# Mutating a nanobody against a Bacteroidales tetratricopeptide repeat protein

The target is a tetratricopeptide repeat protein from Bacteroidales, possibly a single domain of it: MKNIQQIKDLVSSGSADEVIRATDEWILAGSRDADMAMALYLRGNAFRQKQQWGSAMNCYLQAIEIDPDGPATEAYRNAQDILAYYHKDYYNP

The starting nanobody, numbered sequentially along its chain: EVQLVESGGGLVQAGESLRLSCAASGSIASAIIMGWYRQPPGKQREGVAAISRFDSTVYAESVKGRFAISKANAKNTVYLQMNSLRPEDTAVYYCKVIDRNGEYWGQGTQVTVSS

Backbone model:
């Protein structure tokens, strides 16, 4: 199992699929702590890179519920703003 | 606080199936991650399978294709279907739930697979 720093390094040099696989192992083995929240955040970023917005948002929500002060809170908010911009006529009838 | 009670363990022959159940004292609909862990005799506890509230699943390589995790929110229960059991699957199996408030463990259920 890769530690959180190894997963961060993989974001720089690896593919989104490699990050997703590494965070699968973390979700399975990890405890409820800031590192699990970070793993979920990095997983969300990988799904976003693949343009899988639903999966990305779900990962961010899980990370926020563990650590609301971590980076997933801003990432979720930014993703909501992007989606609202592209669908503004639907949400602002 | 969530209380978890595992059931469904027992003695079976290699190649047979068992279904484990984990009944939660509260709603699991809002749980972040739910999973099954096992401790083989004389070994460290290891993760087996996990499911998110969004139904995404992950599995240990040793059980992929043989085990299936699922949940029933209406019954507040998480399941582990264990097929094609092997003697190395012999362990105490534990349920874990992570929610916004904490991390909760069951007391475990014994699974013994004889050759």
């Amino acid at each position: 199992m890769k530690n959180i720093q190894q997963i961060k390094d993989l974001v720089s040099s690896g593919s989104a699929d490699e990050v997703i696989r590494a965070t699968d192992e973390w979700i399975l083995a990890g405890s409820r702590d800031a590192d699990m929240a970070m793993a979920l955040y990095l997983r969300g970023n990988a799904f976003r890179q693949k343009q899988q917005w639903g999966s990305a948002m779900n990962c961010y929500l899980q990370a926020i519920e563990i650590d609301p002060d971590g980076p997933a809170t801003e990432a979720y908010r930014n993703a909501q703003d992007i989606l609202a911009y592209y669908h503004k006529d639907y949400y602002n009838p | 606080e969530v209380q978890l009670v595992e059931s469904g363990g027992g003695l079976v022959q290699a190649g047979e199936s068992l279904r484990l159940s984990c009944a939660a004292s509260g709603s699991i609909a809002s749980a972040i991650i739910m999973g099954w862990y096992r401790q083989p005799p004389g070994k460290q506890r290891e993760g087996v399978a996990a499911i998110s509230r969004f139904d995404s699943t992950v599995y240990a390589e040793s059980v992929k294709g043989r085990f299936a995790i699922s949940k029933a929110n209406a019954k507040n229960t998480v399941y582990l279907q264990m097929n094609s059991l092997r003697p190395e699957d012999t362990a105490v199996y534990y349920c874990k739930v992570i929610d916004r408030n904490g991390e909760y463990w069951g007391q475990g259920t014994q699974v013994t697979v004889s050759s």

Nothing here was tested at the bench: every structure and every effect on binding is a model's prediction.

## N101V

What does valine do at this CDR3 position? N101V is predicted to be tolerated, and the starting design remains the current lead. Both side chains only graze target R32, although binder F54 picks up a contact with target L61.

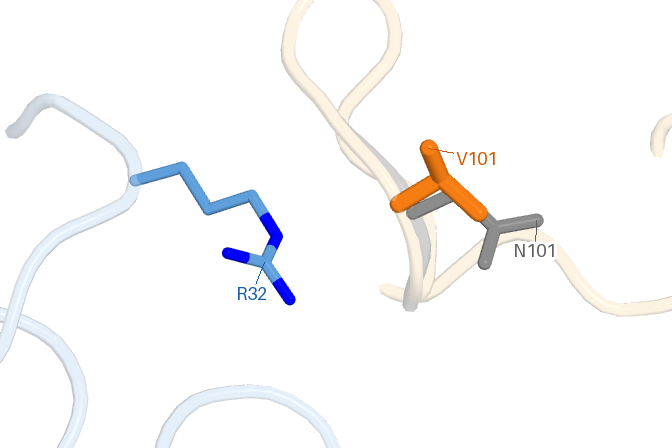
N101V beside target R32, with the old side chain gray, the new one orange and target residues blue. Throughout, dashed lines are the polar contacts of just the one model drawn; some don't hold up in repeat predictions, and the text doesn't count them.

## N101D

And a negative charge in the same place? N101D makes no real difference in silico and is set aside. Aspartate could pair with an arginine, but it merely brushes target R32, as asparagine does.

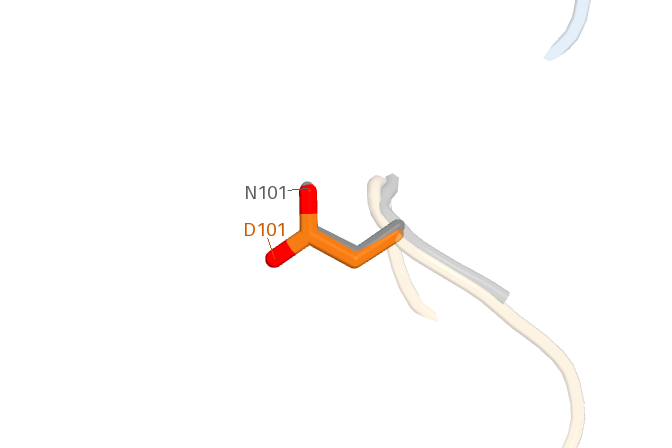
N101D, with no target residue near enough to draw.

## I32K

How does lysine fare in CDR1? I32K is predicted to be severely damaging. Binder I32 rests against target Q62, E65 and I66, and its backbone hydrogen-bonds to Q62. The variant cannot be placed reliably, so any explanation is tentative, but a flexible, charged chain may be a poor substitute for that nonpolar surface.

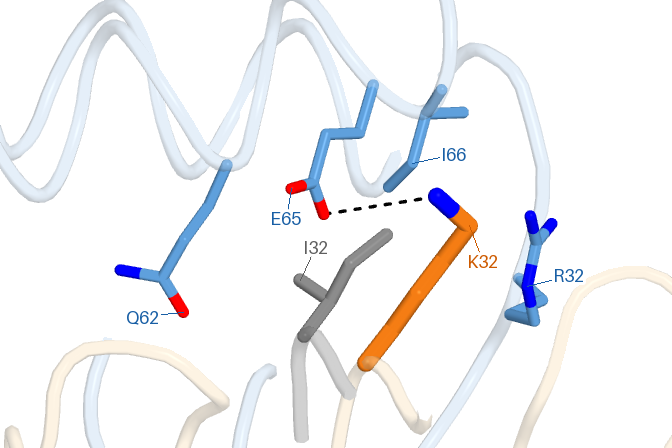
I32K with target R32, Q62, E65 and I66.

## V58N

What about asparagine in CDR2? V58N underperforms badly in silico, again with no trustworthy binding arrangement. The original valine nestles against D24, I27 and L28 of a target helix, a largely greasy patch that probably suits a polar amide poorly.

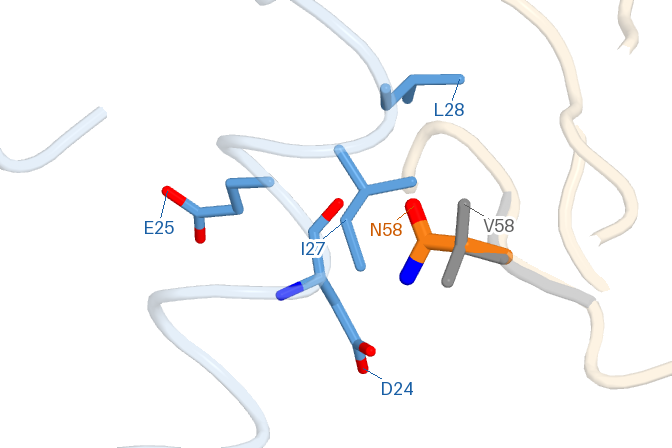
V58N laid onto the earlier design's pose, with target D24, E25, I27 and L28.

## I33F

What happens with an aromatic ring in CDR1? I33F is predicted to be strongly advantageous and becomes the current lead. Isoleucine contacts target I27 and M36; phenylalanine keeps both and extends to L40 and Q62, plausibly filling the space between the helices more completely. In CDR3, binder I98 also settles against target G30, and binder E103 against target R32.

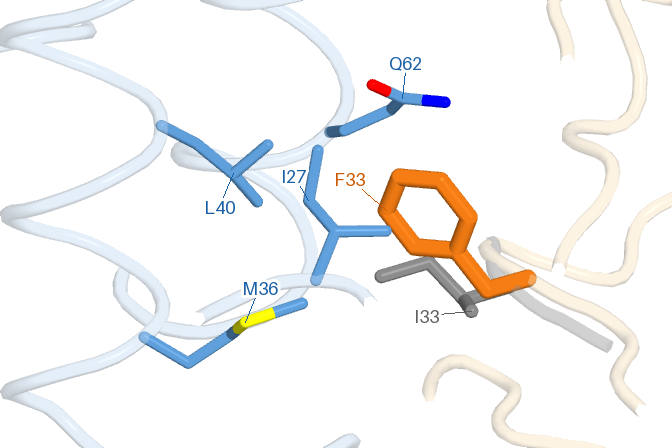
I33F with target I27, M36, L40 and Q62.

## D55G

What follows from removing a CDR2 side chain? D55G is predicted to be neutral and is not kept. Neither aspartate nor glycine makes lasting contact with the target, so there seems little to gain or lose.

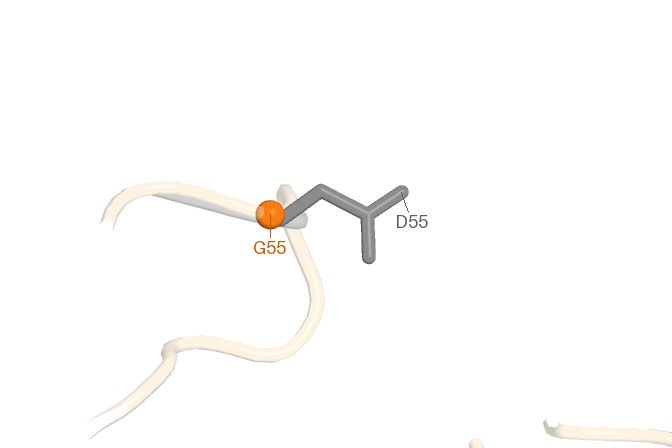
D55G, with no target residue within drawing range.

## F33M

How does methionine compare with the ring? F33M underperforms the current lead by a wide margin in silico. It reaches target I27 and M36 but not L40 or Q62, much like the original isoleucine. The CDR3 contacts that arrived with F33 vanish too, while binder I98 touches target M36. Hydrophobicity alone is apparently not enough.

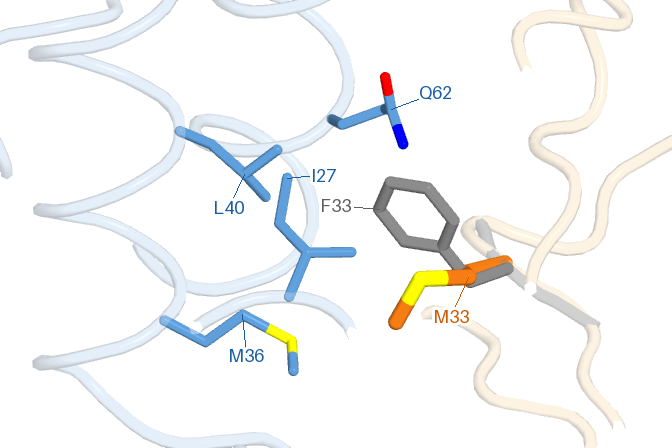
F33M with target I27, M36, L40 and Q62.

## S30D + D99K + N101R + E103D

What comes of rearranging charges across CDR1 and CDR3? S30D + D99K + N101R + E103D outperforms the current lead in silico, and all four mutations carry forward.

Binder D103 forms a salt bridge with target R32, where the longer glutamate leaned on that residue and hydrogen-bonded to its backbone. K99 gives up the backbone hydrogen bond D99 made to R32 and, like R101, only skims it. Binder D30 comes just within reach of target E65, and F54 adds target L61. The salt bridge is an appealing explanation, but no mutation can be credited individually.

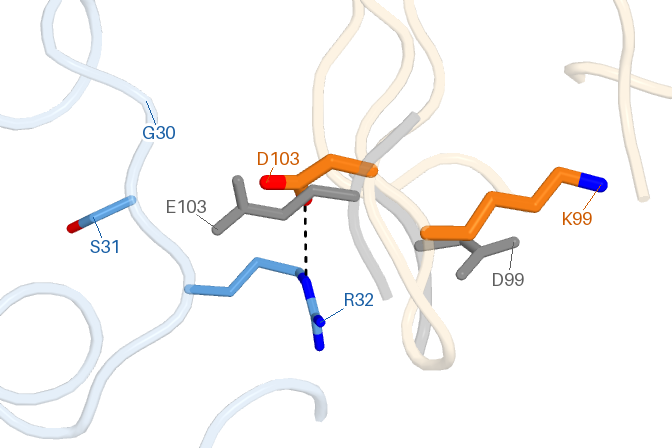
E103D and D99K with target G30, S31 and R32.

## V58H

How does histidine do in place of this CDR2 valine? V58H is predicted to be highly damaging. It hydrogen-bonds to target D24 and still meets I27 and L28, while binder K99 gains a backbone hydrogen bond to target R32. However, binder I32 loses its backbone bond to target Q62. The larger ring may keep the nanobody from seating closely.

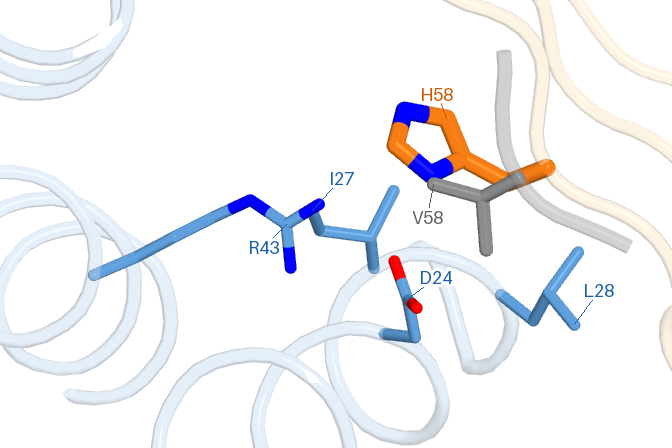
V58H with target D24, I27, L28 and R43.

## F33S + A50D + R53N + F54L

What if CDR1 and CDR2 change together? F33S + A50D + R53N + F54L heavily underperforms in silico, and the nanobody shifts on the target.

S33 retains only a faint touch on target Q62, and D50 brings a charge against nonpolar target I27. N53 trades the salt bridge with target E65 for a hydrogen bond to target N58. L54 leaves target N58, L61 and Q62 for G54. The backbone of binder I32 switches from Q62 to N58, and framework Y37 loses its bond to the target L28 backbone. The blame cannot be apportioned.

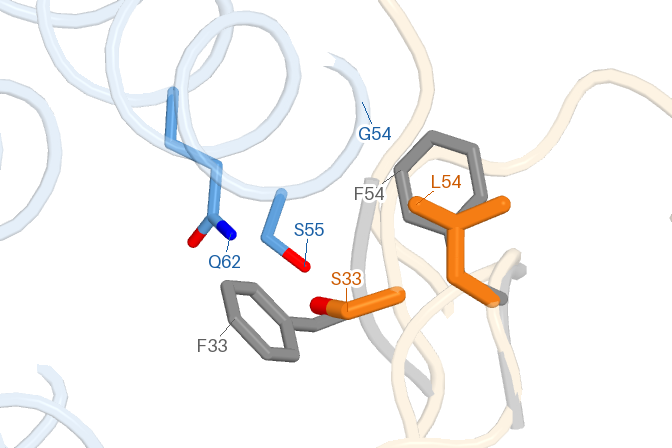
F54L and F33S with target G54, S55 and Q62, the old binder laid onto the new pose.

## F54N + V58H + I98D + K99Y

And a combination spanning CDR2 and CDR3? F54N + V58H + I98D + K99Y is predicted to be very damaging, and no dependable complex emerges. Polar side chains replace nonpolar F54, V58 and I98, the last of which lay along target G30 and R32; K99 was only a marginal contact. V58H fares badly alone, so this trial says little about the others.

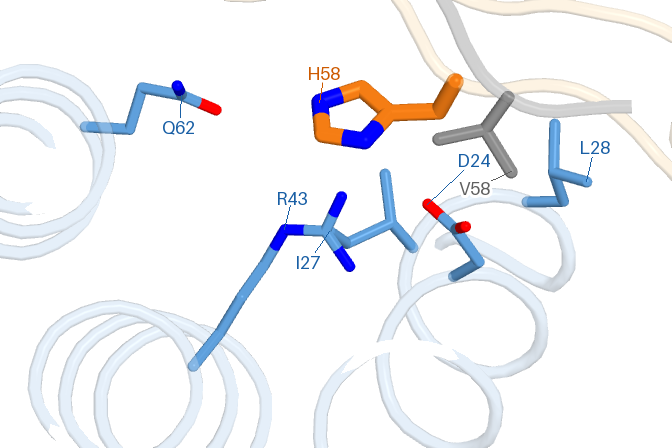
V58H with target D24, I27, L28, R43 and Q62.

## R53H + F54L + K99D + D103Q

What is the effect of another mix in those loops? R53H + F54L + K99D + D103Q falls far below the current lead in silico.

H53 and Q103 lose the salt bridges to target E65 and R32, respectively. L54 keeps only target N58, and binder I32 drops its bond to target Q62. D99 restores a backbone hydrogen bond to R32, and binder R100 pairs with E65, but these apparently do not compensate.

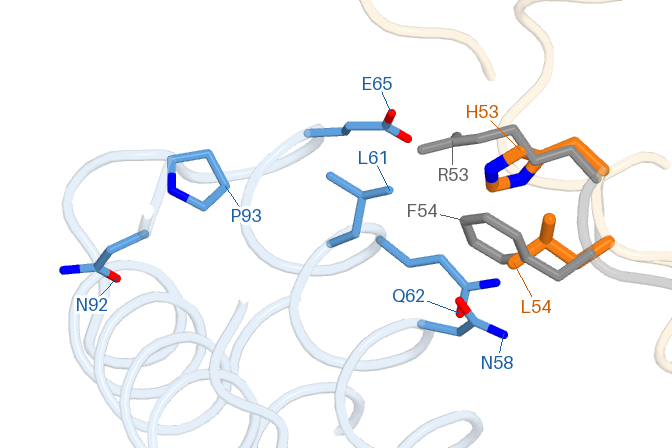
F54L and R53H with target N58, L61, Q62, E65, N92 and P93.

## V58Y

How does tyrosine compare with valine? V58Y is predicted to do major damage. It contacts target I27 and L28 but not D24, and the bond from binder I32 to target Q62 disappears. Together with asparagine and histidine, this suggests the site prefers a side chain both compact and nonpolar.

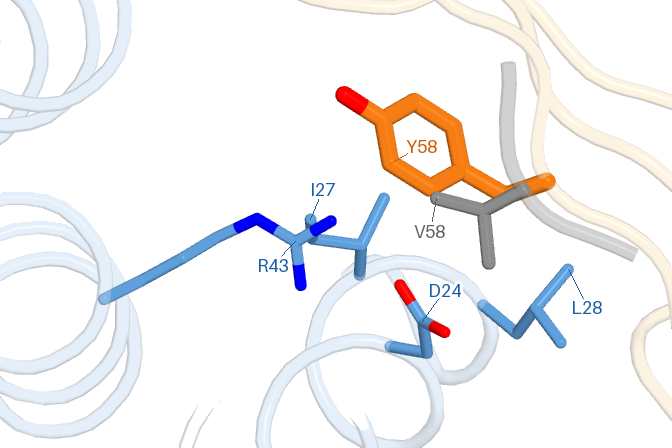
V58Y with target D24, I27, L28 and R43.

## R53F

What does swapping this CDR2 charge for a ring do? R53F underperforms in silico. Arginine forms a salt bridge with target E65, whereas phenylalanine finds no stable partner, so the lost charge pair is the likely cause.

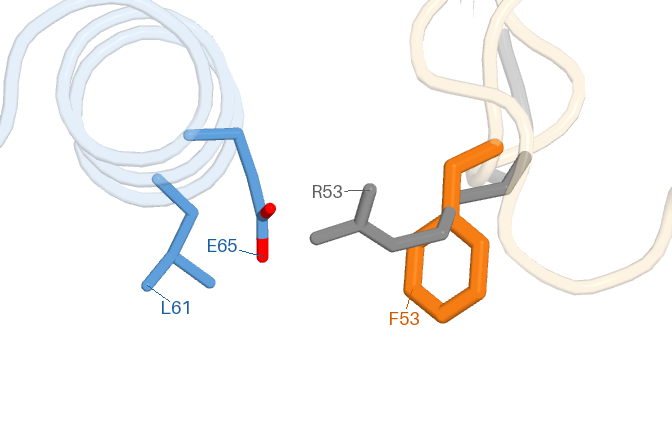
R53F with target L61 and E65.

## F33Q

What about a polar amide at binder position 33? F33Q is predicted to be tolerated, roughly matching the current lead without replacing it. Glutamine exchanges the ring's packing for hydrogen bonds to target Q62 and the I27 backbone. Binder K64 gains a salt bridge with target D24, F54 moves from target Q62 to E65, and I32 loses its bond to Q62. Well-placed polar contacts can seemingly offset lost packing.

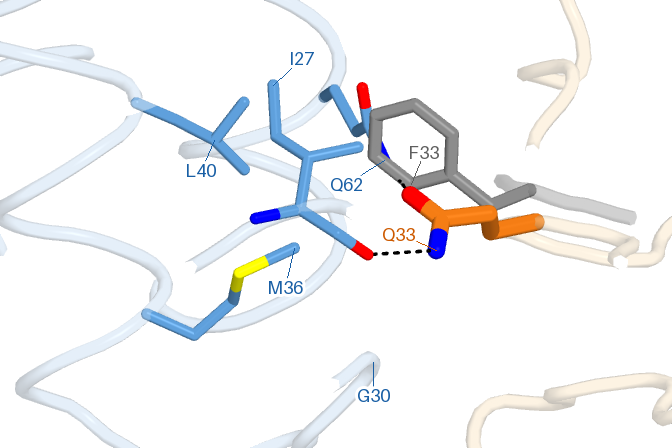
F33Q with target I27, G30, M36, L40 and Q62.

## F33L

And leucine there? F33L is predicted to be damaging. Of the ring's target partners it keeps only I27, and binder F54 loses touch with target Q62. Leucine presumably lacks both phenylalanine's reach and glutamine's hydrogen bonds.

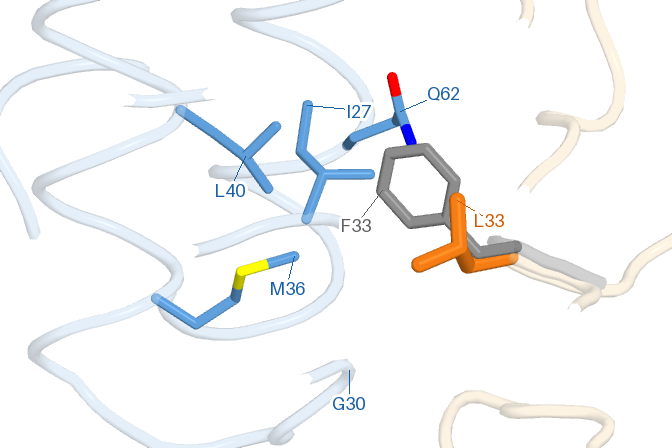
F33L with target I27, G30, M36, L40 and Q62.

## R101H

How does histidine fare in CDR3? R101H performs on a par with the current lead in silico and is not adopted. Like every residue tried at this position, it sits at the fringe of target R32.

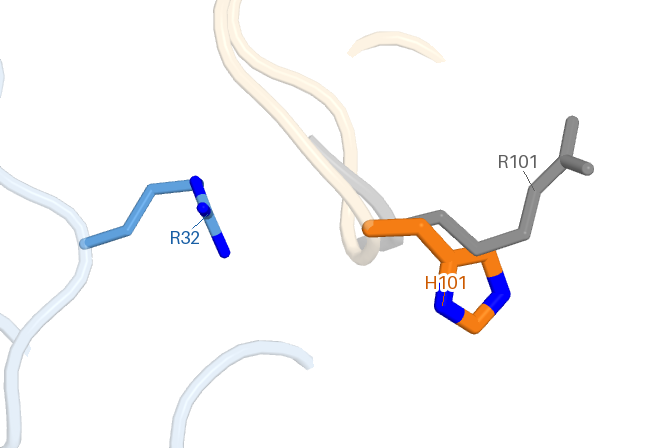
R101H with target R32.

## F33H

How do the two rings compare at binder position 33? F33H underperforms in silico. Histidine hydrogen-bonds to target Q62 but abandons the packing against I27, M36 and L40, and binder I32 loses its bond to Q62. Unlike glutamine, it does not engage the I27 backbone, which may explain the difference.

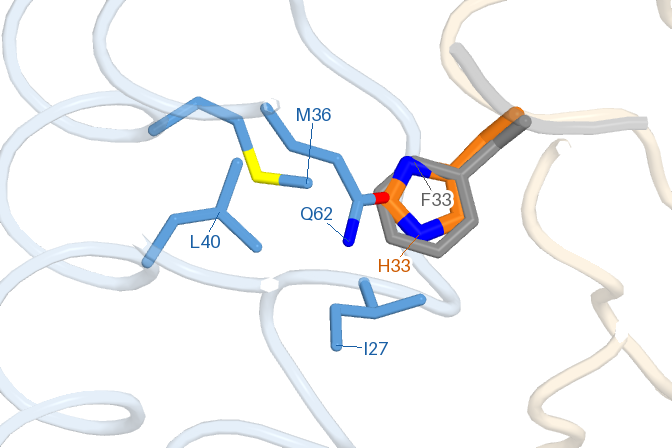
F33H with target I27, M36, L40 and Q62.

## The resulting design

The best design carries S30D + I33F + D99K + N101R + E103D. It far outperforms the start in silico, and its interface is modelled with confidence.

Its sequence is: EVQLVESGGGLVQAGESLRLSCAASGSIADAIFMGWYRQPPGKQREGVAAISRFDSTVYAESVKGRFAISKANAKNTVYLQMNSLRPEDTAVYYCKVIKRRGDYWGQGTQVTVSS

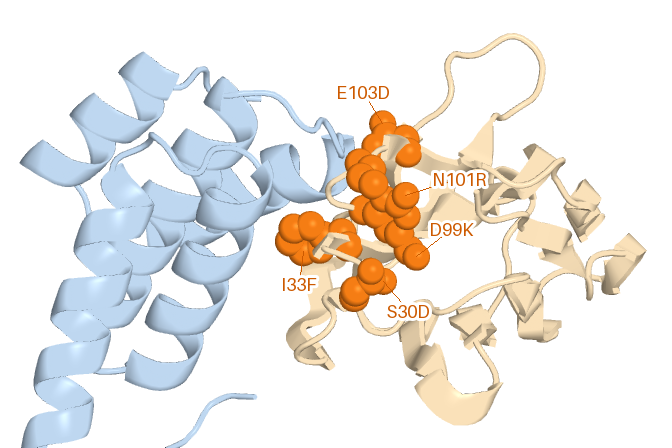
The final complex, with the target pale blue, the binder pale orange and side chains that differ from the start as orange spheres.

## What this target wants from a binder

The predictions favor phenylalanine at binder position 33, spanning target I27, M36, L40 and Q62. Glutamine does about as well through hydrogen bonds, while isoleucine, methionine, leucine and histidine fall short. They also favor compact, nonpolar V58 against target D24, I27 and L28, and binder I32 beside target Q62 and E65.

Around that core, the favored design pairs binder R53 with target E65 and D103 with target R32. Binder F54 covers target N58, L61 and Q62, and I98 lies along target G30 and R32. Binder Y37 and K96 hydrogen-bond to the target backbone at L28 and G30, and the R100 backbone bonds to target R32. Apart from R53, none of these is tested alone.

Binder positions 55 and 101 appear permissive. The predictions argue against lysine at 32, polar or bulky residues at 58, and giving up the positive charge at 53.